# Reading a Nanobody Interface on a DUF6508 Protein

## The target and its site

The target is a DUF6508 domain-containing protein from the *Bacillus cereus* group; the sequence may be one domain of it.

Target sequence: MKNKESLQEILYRFEKFLYQNEFILNFDYISWGKTEKVDRYIKNENVVKEANLITIKKLLTYHLRMNRFYEGYLCDVIYIGHMSCIIRRLMKIAKDTLNNN

The site is mostly helical. One helix offers Tyr12, Glu15, Lys16 and Tyr19, a second offers Tyr29, Ile30, Gly33 and Lys34, and a third runs from Tyr62 through Arg65, Met66 and Arg68 to Phe69. Asn26, Asp28, Tyr70 and Glu71 lie in loops. The surface therefore mixes greasy and aromatic patches with several charges.

The binder is a nanobody, numbered sequentially along its chain.

Starting design: QVQLQESGGGLVQAGGSLRLSCAVSGSDLSNYAVGWYRQAPGKQREFVASIIDEDYPYYRDSVKGRFTISRDNAKNTVYLQMNSLKPEDTAVYYCNAIDLRAEDPGDDGRYWGQGTQVTVSS

In silico complex, binder last:
Amino acid sequence: MKNKESLQEILYRFEKFLYQNEFILNFDYISWGKTEKVDRYIKNENVVKEANLITIKKLLTYHLRMNRFYEGYLCDVIYIGHMSCIIRRLMKIAKDTLNNN
Amino acid sequence: QVQLQESGGGLVQAGGSLRLSCAVSGSDLSNYAVGWYRQAPGKQREFVASIIDEDYPYYRDSVKGRFTISRDNAKNTVYLQMNSLKPEDTAVYYCNAIDLRAEDPGDDGRYWGQGTQVTVSS
């Protein structure tokens, strides 16, 4: 019987998926996080639900980069449901794009 | 090559204060996020605080309000001011530096110091 995949292995594959599919942007995420006050996205689902695709990509980039400096950060973002909210918004944008074709 | 040297540890009574320093040599501090971790005997190493720049310190919850992380780029040094110390803060404190310029989250951009002992007596 195969061992269950660890949380770190799952997060590593998620990160690779994001990079491979152009969800991770090259921009000054530190300055952006201050200007946009990323904490308001974390605290308010409705702000995330209205975000456009570029903002969602910037949020994903920000959280992945912060996880480099703050041990356990990405797990915390997942645990509080913020990452799920981001993913649901991304799927809604994708669905709307396909329907408008 | 980046090297990190911690200092400022020692023995202090509960309620006291200590200031740890992490001196960075071999590169410009402005290129790095610098943080503090600690490890008590028989426990896993745990995150304490990190600072990316002057505007963005980050703390574990158990030290918020008691500890302050700061950086001085001119002196190439990061500080951890520890106030209202408790016996539970007893540990070896390590600083580390992470290269802000690396886009890949690989481990080649992370450096560790040797550690400094902090002992808080009741």

In the starting model, CDR2 covers Lys34, Ile30, Met66 and Tyr70, while CDR3 reaches Tyr19, Arg65, Arg68 and Phe69. Nothing here has been tested at the bench: the structures and every effect on binding are model predictions. Each round alters the parent sequence, meaning the best design so far.

## CDR2 over Lys34 and Tyr70, CDR3 beside Asp28

**Round 1**

Predicted binding strength for the p.Asp53Phe/p.Tyr58Val variant seems lower than for the parent sequence, which stays as it is. Both positions are in CDR2. In the parent, Asp53 forms a salt bridge with the target's Lys34 and Tyr58 packs against Tyr70. The model settles on no trustworthy pose for the variant, so the contacts cannot say which replacement does the harm.

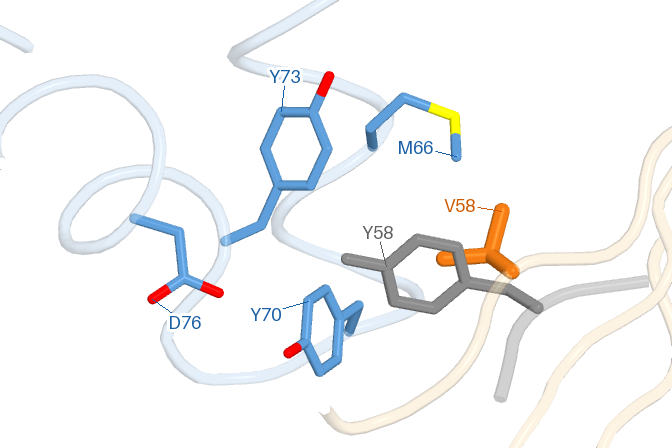
Close-up of p.Tyr58Val, with the old side chain gray, the new one orange, and the target's Met66, Tyr70, Tyr73 and Asp76 blue. Only one of the repeated predictions is pictured each time, with dashes for its possible hydrogen bonds; only those that persist from model to model count as bonds in the text.

**Round 2**

Our model estimates that p.Ile98Ala/p.Arg101Tyr boosts binding, and the pair enters the parent sequence. Both sit in CDR3. Ala98 still packs on Phe69 but gives up Ile98's contact with Arg68. Arg101 had no steady contact; Tyr101 hydrogen-bonds to Asp28 and packs on Asp28 and Ile30. A tyrosine, part polar and part aromatic, plausibly suits that mixed pair, though the two replacements are not separated.

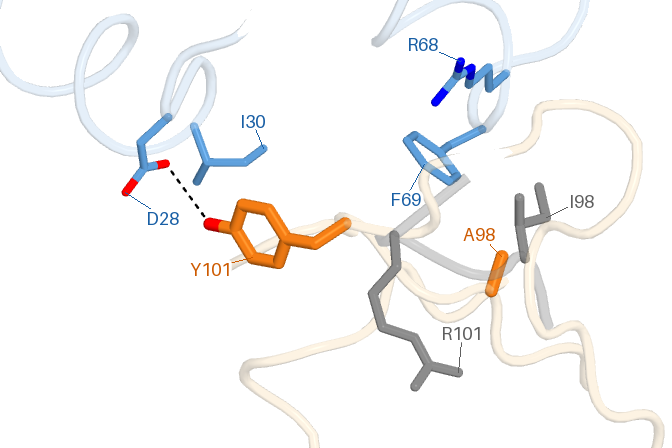
Close-up of p.Ile98Ala/p.Arg101Tyr beside the target's Asp28, Ile30, Arg68 and Phe69.

**Round 3**

The p.Asp53Tyr/p.Arg110Lys variant may well bind the target as tightly as the parent sequence, by the model's reckoning, and is not carried forward. Tyr53 trades the salt bridge for packing on Ile30 and Lys34. In CDR3, Arg110's side chain hydrogen-bonds to the backbone of Arg68, whereas Lys110 only grazes that residue. The new aromatic packing may offset what is lost.

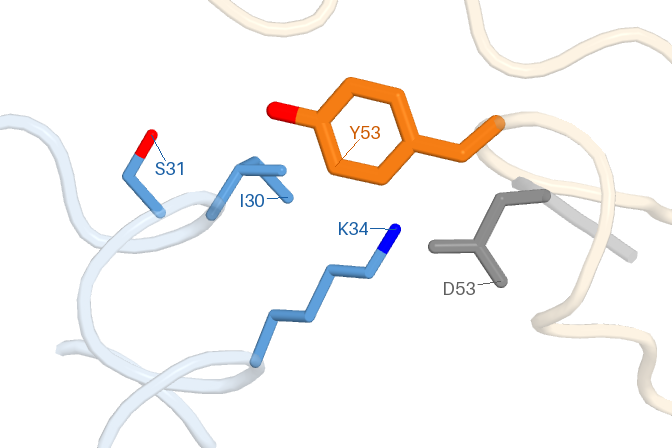
Close-up of p.Asp53Tyr near the target's Ile30, Ser31 and Lys34.

**Round 4**

Binding-wise, the p.Tyr58Gly variant is predicted to be improved, and it becomes the parent sequence. This is a lone replacement, so the effect belongs to it. Yet Tyr58 had packed on Tyr70, Gly72 and Tyr73 and hydrogen-bonded to Asp76 and nearby backbone, while Gly58 scarcely meets Tyr70. Elsewhere, Tyr56 gains packing on Lys34 and Glu103 a hydrogen bond to Asn26. The direct contacts do not explain the gain; perhaps losing the bulky side chain lets neighbors settle better.

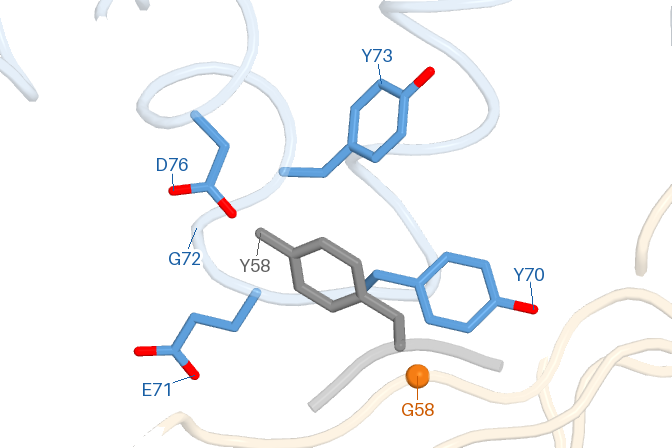
Close-up of p.Tyr58Gly, with the target's Tyr70, Glu71, Gly72, Tyr73 and Asp76.

## The tight floor beneath Phe69 and Tyr70

**Round 5**

Basically, p.Ala33Leu/p.Ser50Arg/p.Tyr56Leu pushes predicted binding sharply downward, so the parent sequence stands. Ala33, in CDR1, packs on Phe69. In CDR2, Ser50 hydrogen-bonds to the backbone of Phe69 and packs on Tyr70, while Tyr56 covers Lys34. No reliable pose emerges for the variant. Leucine and arginine are much larger than the alanine and serine they replace, so crowding is a fair suspicion, but the three changes cannot be told apart.

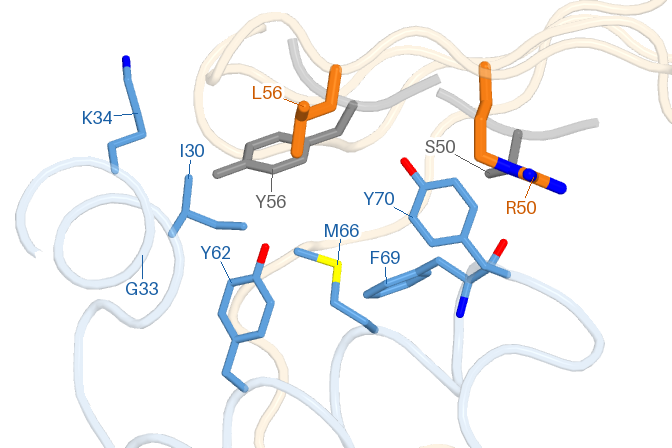
Close-up of p.Ser50Arg/p.Tyr56Leu, with the target's Ile30, Gly33, Lys34, Tyr62, Met66, Phe69 and Tyr70.

**Round 6**

Predicted binding strength for the p.Tyr56Asn/p.Glu103Thr variant seems level with that of the parent sequence, which is kept. Asn56 loses the packing on Lys34 but keeps its backbone hydrogen bond to Tyr70. In CDR3, Thr103 packs on Asn26 where Glu103 had hydrogen-bonded to it. The surviving contacts with Tyr70 and Asn26 may be enough to hold binding steady.

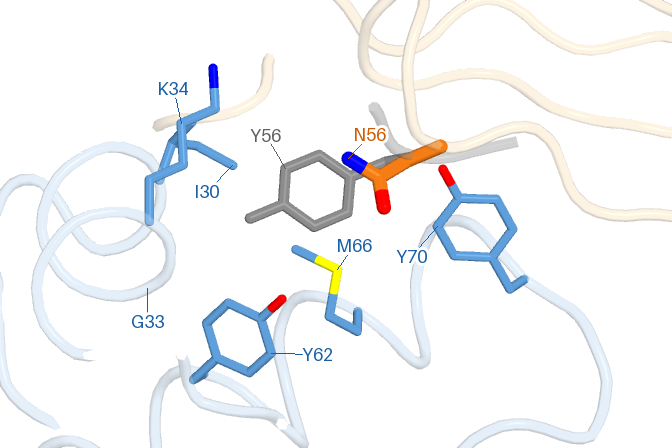
Close-up of p.Tyr56Asn around the target's Ile30, Gly33, Lys34, Tyr62, Met66 and Tyr70.

**Round 7**

Our model estimates that p.Ala102Ser does not change binding, and the parent sequence remains. This CDR3 residue meets Arg68 through a backbone hydrogen bond, present before and after. Because the side chain is not what makes that contact, a small added hydroxyl would be expected to matter little.

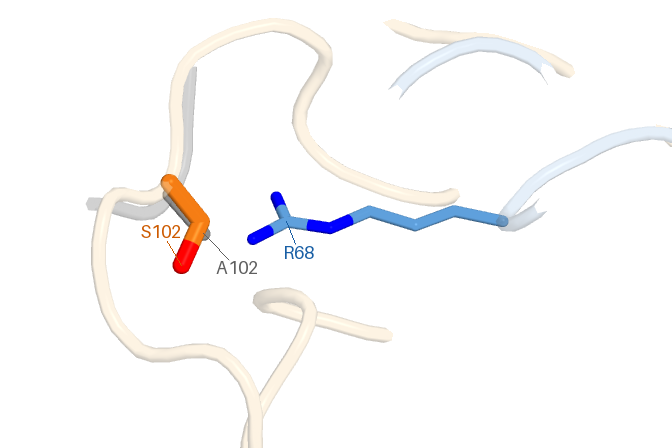
Close-up of p.Ala102Ser beside the target's Arg68.

**Round 8**

The p.Ala98Ile/p.Pro105Leu/p.Arg110Glu variant may well bind the target as tightly as the parent sequence, the model suggests, and is set aside. All three are in CDR3. Ile98 packs on Phe69 just as Ala98 does. Leu105 moves from Tyr19 to Arg68, and Glu110 has no steady contact, losing Arg110's hydrogen bond. Either nonpolar side chain at 98 seems able to serve Phe69, although offsetting effects among the three could be hidden.

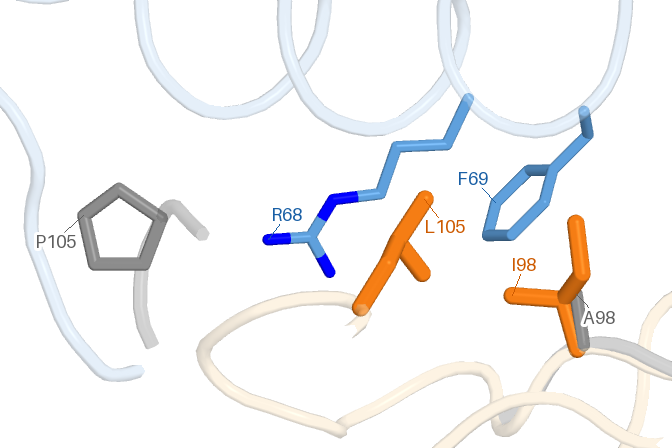
Close-up of p.Ala98Ile/p.Pro105Leu near the target's Arg68 and Phe69, with the old binder laid onto the new pose.

**Round 9**

Binding-wise, the p.Ser50Gln variant is predicted to be badly impaired, and the parent sequence stays. Here one replacement carries the whole effect. Ser50 sits against Tyr70 and hydrogen-bonds to the backbone of Phe69; with Gln50 the model finds no dependable pose. Glutamine is also polar but considerably longer, so the likely problem is size.

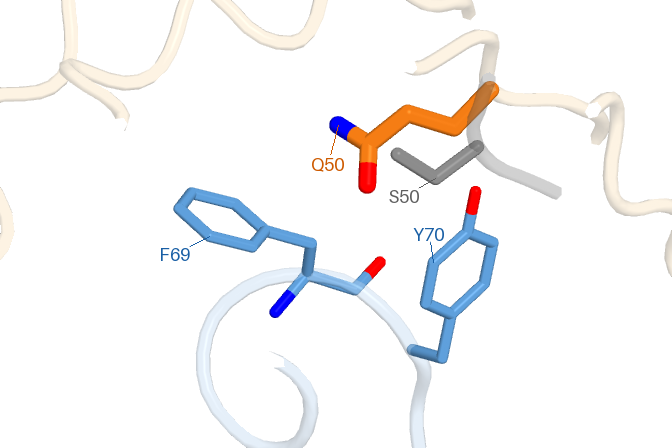
Close-up of p.Ser50Gln against the target's Phe69 and Tyr70.

## Lys34, the Ile30 patch and the CDR3 tip

**Round 10**

Basically, p.Asp53Ala/p.Asp99Ser pushes predicted binding nowhere, and the parent sequence is unchanged. Ala53 gives up the salt bridge and hardly reaches Lys34. Position 99, in CDR3, has only slight contact with Phe69 either way. Tyr56 shifts its packing from Lys34 to Met66. Asp55, which also pairs with Lys34 in the starting design, may cover for the missing charge.

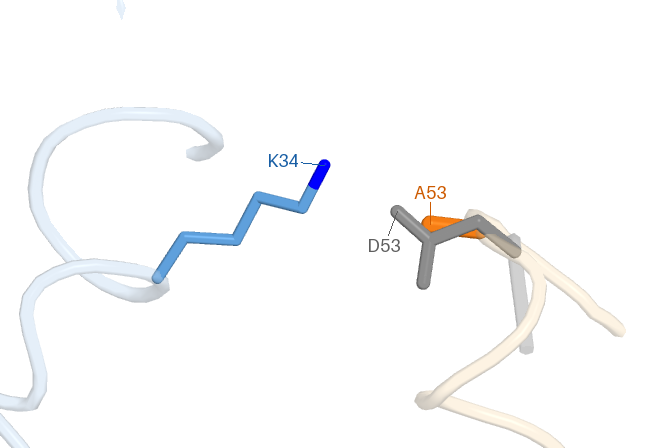
Close-up of p.Asp53Ala beside the target's Lys34.

**Round 11**

Predicted binding strength for the p.Asn31Asp/p.Tyr56Asn/p.Asp104Ser variant seems level with that of the parent sequence, which is retained. Residue 31, in CDR1, has no steady contact in either form. Asn56 again loses Lys34 but keeps the backbone hydrogen bond to Tyr70. In CDR3, Ser104 gains a backbone hydrogen bond to Arg68, which Asp104 had only brushed; this may compensate for the lost packing.

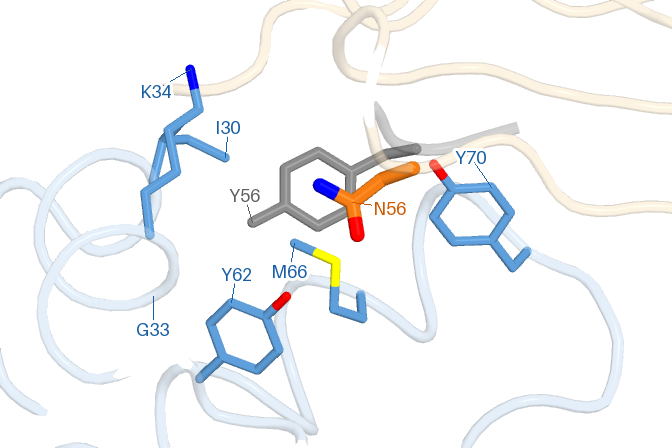
Close-up of p.Tyr56Asn, with the target's Ile30, Gly33, Lys34, Tyr62, Met66 and Tyr70.

**Round 12**

Our model estimates that p.Ile52Lys/p.Pro57Tyr/p.Tyr101Trp strongly diminishes binding, leaving the parent sequence in place. In CDR2, Ile52 packs on Ile30, Met66 and Tyr70, while Pro57 lightly touches Tyr70. In this parent pose, CDR3's Tyr101 makes only light contact with Ile30. The variant yields no pose worth reading. A charged lysine is poorly matched to Ile52's greasy surroundings, a likely but unisolated cause.

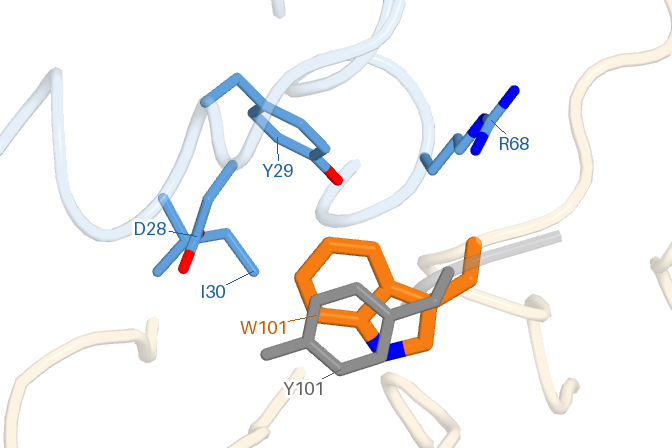
Close-up of p.Tyr101Trp near the target's Asp28, Tyr29, Ile30 and Arg68.

**Round 13**

The p.Tyr56Val/p.Gly58Arg/p.Leu100Pro variant may well bind the target far less tightly than the parent sequence, according to the model, and is dropped. Val56 makes no steady contact, losing both Lys34 and the backbone hydrogen bond to Tyr70. Arg58 gains packing on Tyr70 and Tyr73, and Pro100, in CDR3, keeps Leu100's contacts with Tyr29, Ile30 and Phe69. The visible loss is at 56, which may contribute, but the trio cannot be untangled.

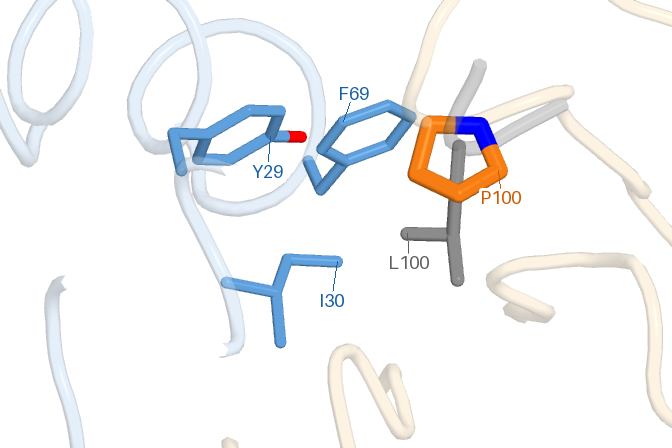
Close-up of p.Leu100Pro beside the target's Tyr29, Ile30 and Phe69.

**Round 14**

Binding-wise, the p.Tyr56Ile/p.Asp104Phe/p.Pro105Leu variant is predicted to be severely impaired, and the parent sequence holds. Tyr56 contacts Lys34 and Tyr70, Asp104 brushes Arg68, and Pro105 packs on Tyr19. The variant's pose is too uncertain to show what replaces them. Phenylalanine's bulk at 104 is one possible culprit, not a proven one.

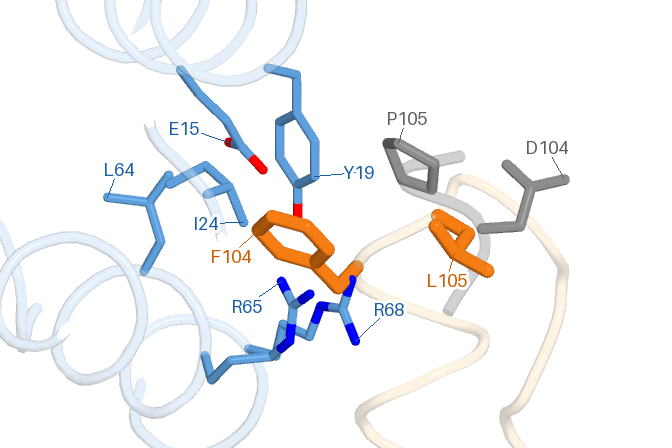
Close-up of p.Asp104Phe/p.Pro105Leu, with the variant laid onto the earlier design's pose and the target's Glu15, Tyr19, Ile24, Leu64, Arg65 and Arg68 shown.

**Round 15**

Basically, p.Asp53Gln/p.Leu100Asp pushes predicted binding steeply downward, and the parent sequence survives. Gln53 removes the charge facing Lys34, and Asp100 replaces a leucine that packs on Ile30 and Phe69. Again no firm pose appears. Since alanine and tyrosine at 53 were tolerated in other combinations, suspicion falls on placing a charge against the greasy pair, though this remains an inference.

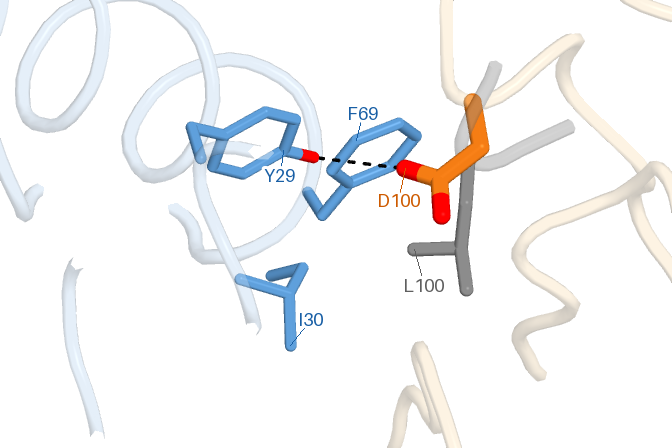
Close-up of p.Leu100Asp near the target's Tyr29, Ile30 and Phe69.

## CDR3 along Tyr19 and Arg68

**Round 16**

Predicted binding strength for the p.Leu100Trp/p.Pro105Tyr/p.Arg110Tyr variant seems lower than for the parent sequence, which is kept. Trp100 retains Tyr29 and Ile30 but loses Phe69. Tyr105 gains broad contact with Glu15, Tyr19, Leu64, Arg65 and Arg68. Tyr110 loses Arg110's hydrogen bond, and Glu103 loses Asn26. Tryptophan's size may disturb the fit near Phe69; whatever the cause, the extra contacts at 105 do not rescue the prediction.

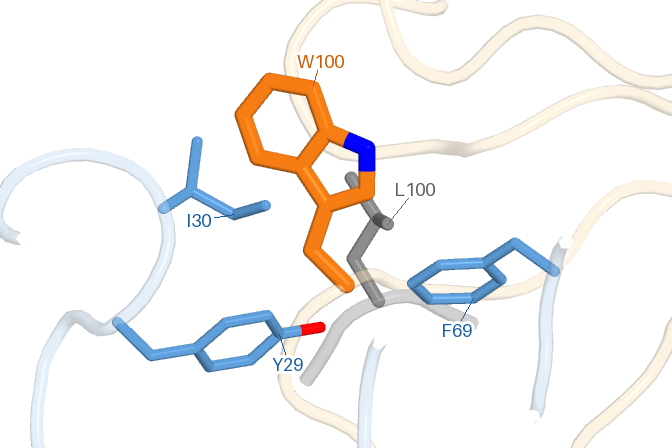
Close-up of p.Leu100Trp, with the target's Tyr29, Ile30 and Phe69.

**Round 17**

Our model estimates that p.Glu103Thr/p.Asp104Ser/p.Asp108Pro boosts binding, and all three replacements join the parent sequence. Thr103 packs on Asn26, and Ser104 forms a backbone hydrogen bond to Arg68. Asp108 had no steady contact, while Pro108 packs on Arg68. Gly106 also gains a backbone hydrogen bond there. Proline's nonpolar ring may suit the hydrocarbon part of arginine, but the gain belongs to the set.

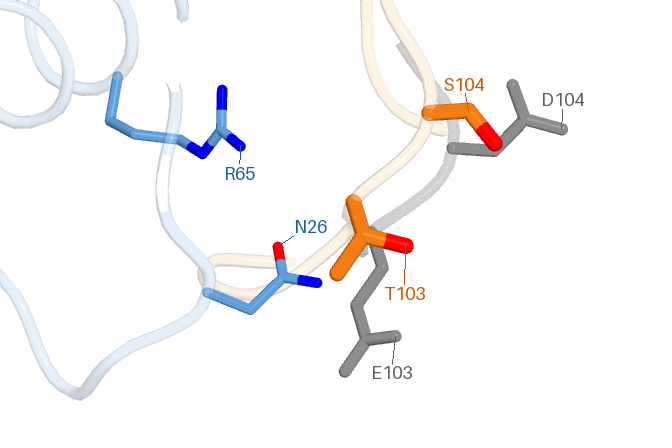
Close-up of p.Glu103Thr/p.Asp104Ser beside the target's Asn26 and Arg65.

**Round 18**

The p.Pro57Ile/p.Pro105Met variant may well bind the target more tightly than the parent sequence, the model indicates, and it takes over that role. Ile57 touches Tyr70 as lightly as Pro57 did. Met105 extends Pro105's packing on Tyr19 to Tyr12, Glu15 and Lys16, and Thr103 gains a backbone hydrogen bond to Tyr19. Leu100 loses Ile30. A long, flexible, nonpolar side chain plausibly covers more of this helix, though position 57 could also contribute.

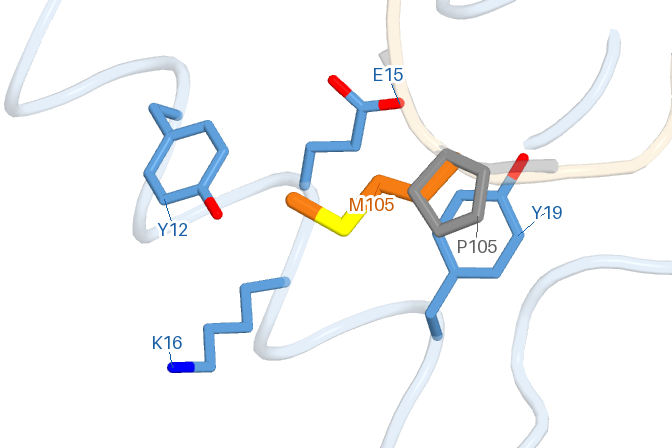
Close-up of p.Pro105Met over the target's Tyr12, Glu15, Lys16 and Tyr19.

## The assembled interface

The round 18 design is the overall best, predicted to bind far more strongly than the starting design.

Final design: QVQLQESGGGLVQAGGSLRLSCAVSGSDLSNYAVGWYRQAPGKQREFVASIIDEDYIGYRDSVKGRFTISRDNAKNTVYLQMNSLKPEDTAVYYCNAADLYATSMGDPGRYWGQGTQVTVSS

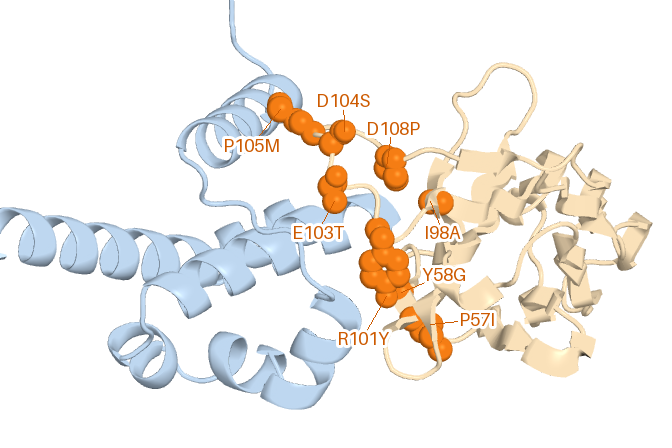
The whole final complex, with the target pale blue, the binder pale orange, and the side chains that differ from the start shown as orange spheres.

## What this target wants from a binder

The predictions favor a small, polar residue at 50: serine fits beneath Phe69 and Tyr70, and glutamine alone is costly. Alanine at 33 and isoleucine at 52 belong to the same snug, largely nonpolar floor, though their replacements were tried only in company. At 58, glycine is favored over tyrosine, a reminder that more contacts need not mean better predicted binding.

Around Lys34, acidic residues at 53 and 55 make sensible charge pairs, but 53 tolerates alanine or tyrosine in some combinations. Position 56 does well with tyrosine and accepts asparagine, which keeps the backbone link to Tyr70; valine and isoleucine appear only in failing combinations.

In CDR3, a small or medium nonpolar residue at 98 suits Phe69, and leucine is the safest choice seen at 100, with aspartate the most suspect. Tyrosine at 101 can address Asp28 and Ile30 together. Threonine at 103, serine at 104 and proline at 108 work as a set around Asn26 and Arg68, and methionine at 105 spreads over the Tyr19 helix. Arginine at 110 offers a useful hydrogen bond that does not look essential. Above all, the predictions advise against bulk in the tight floor and charge against the greasy patches.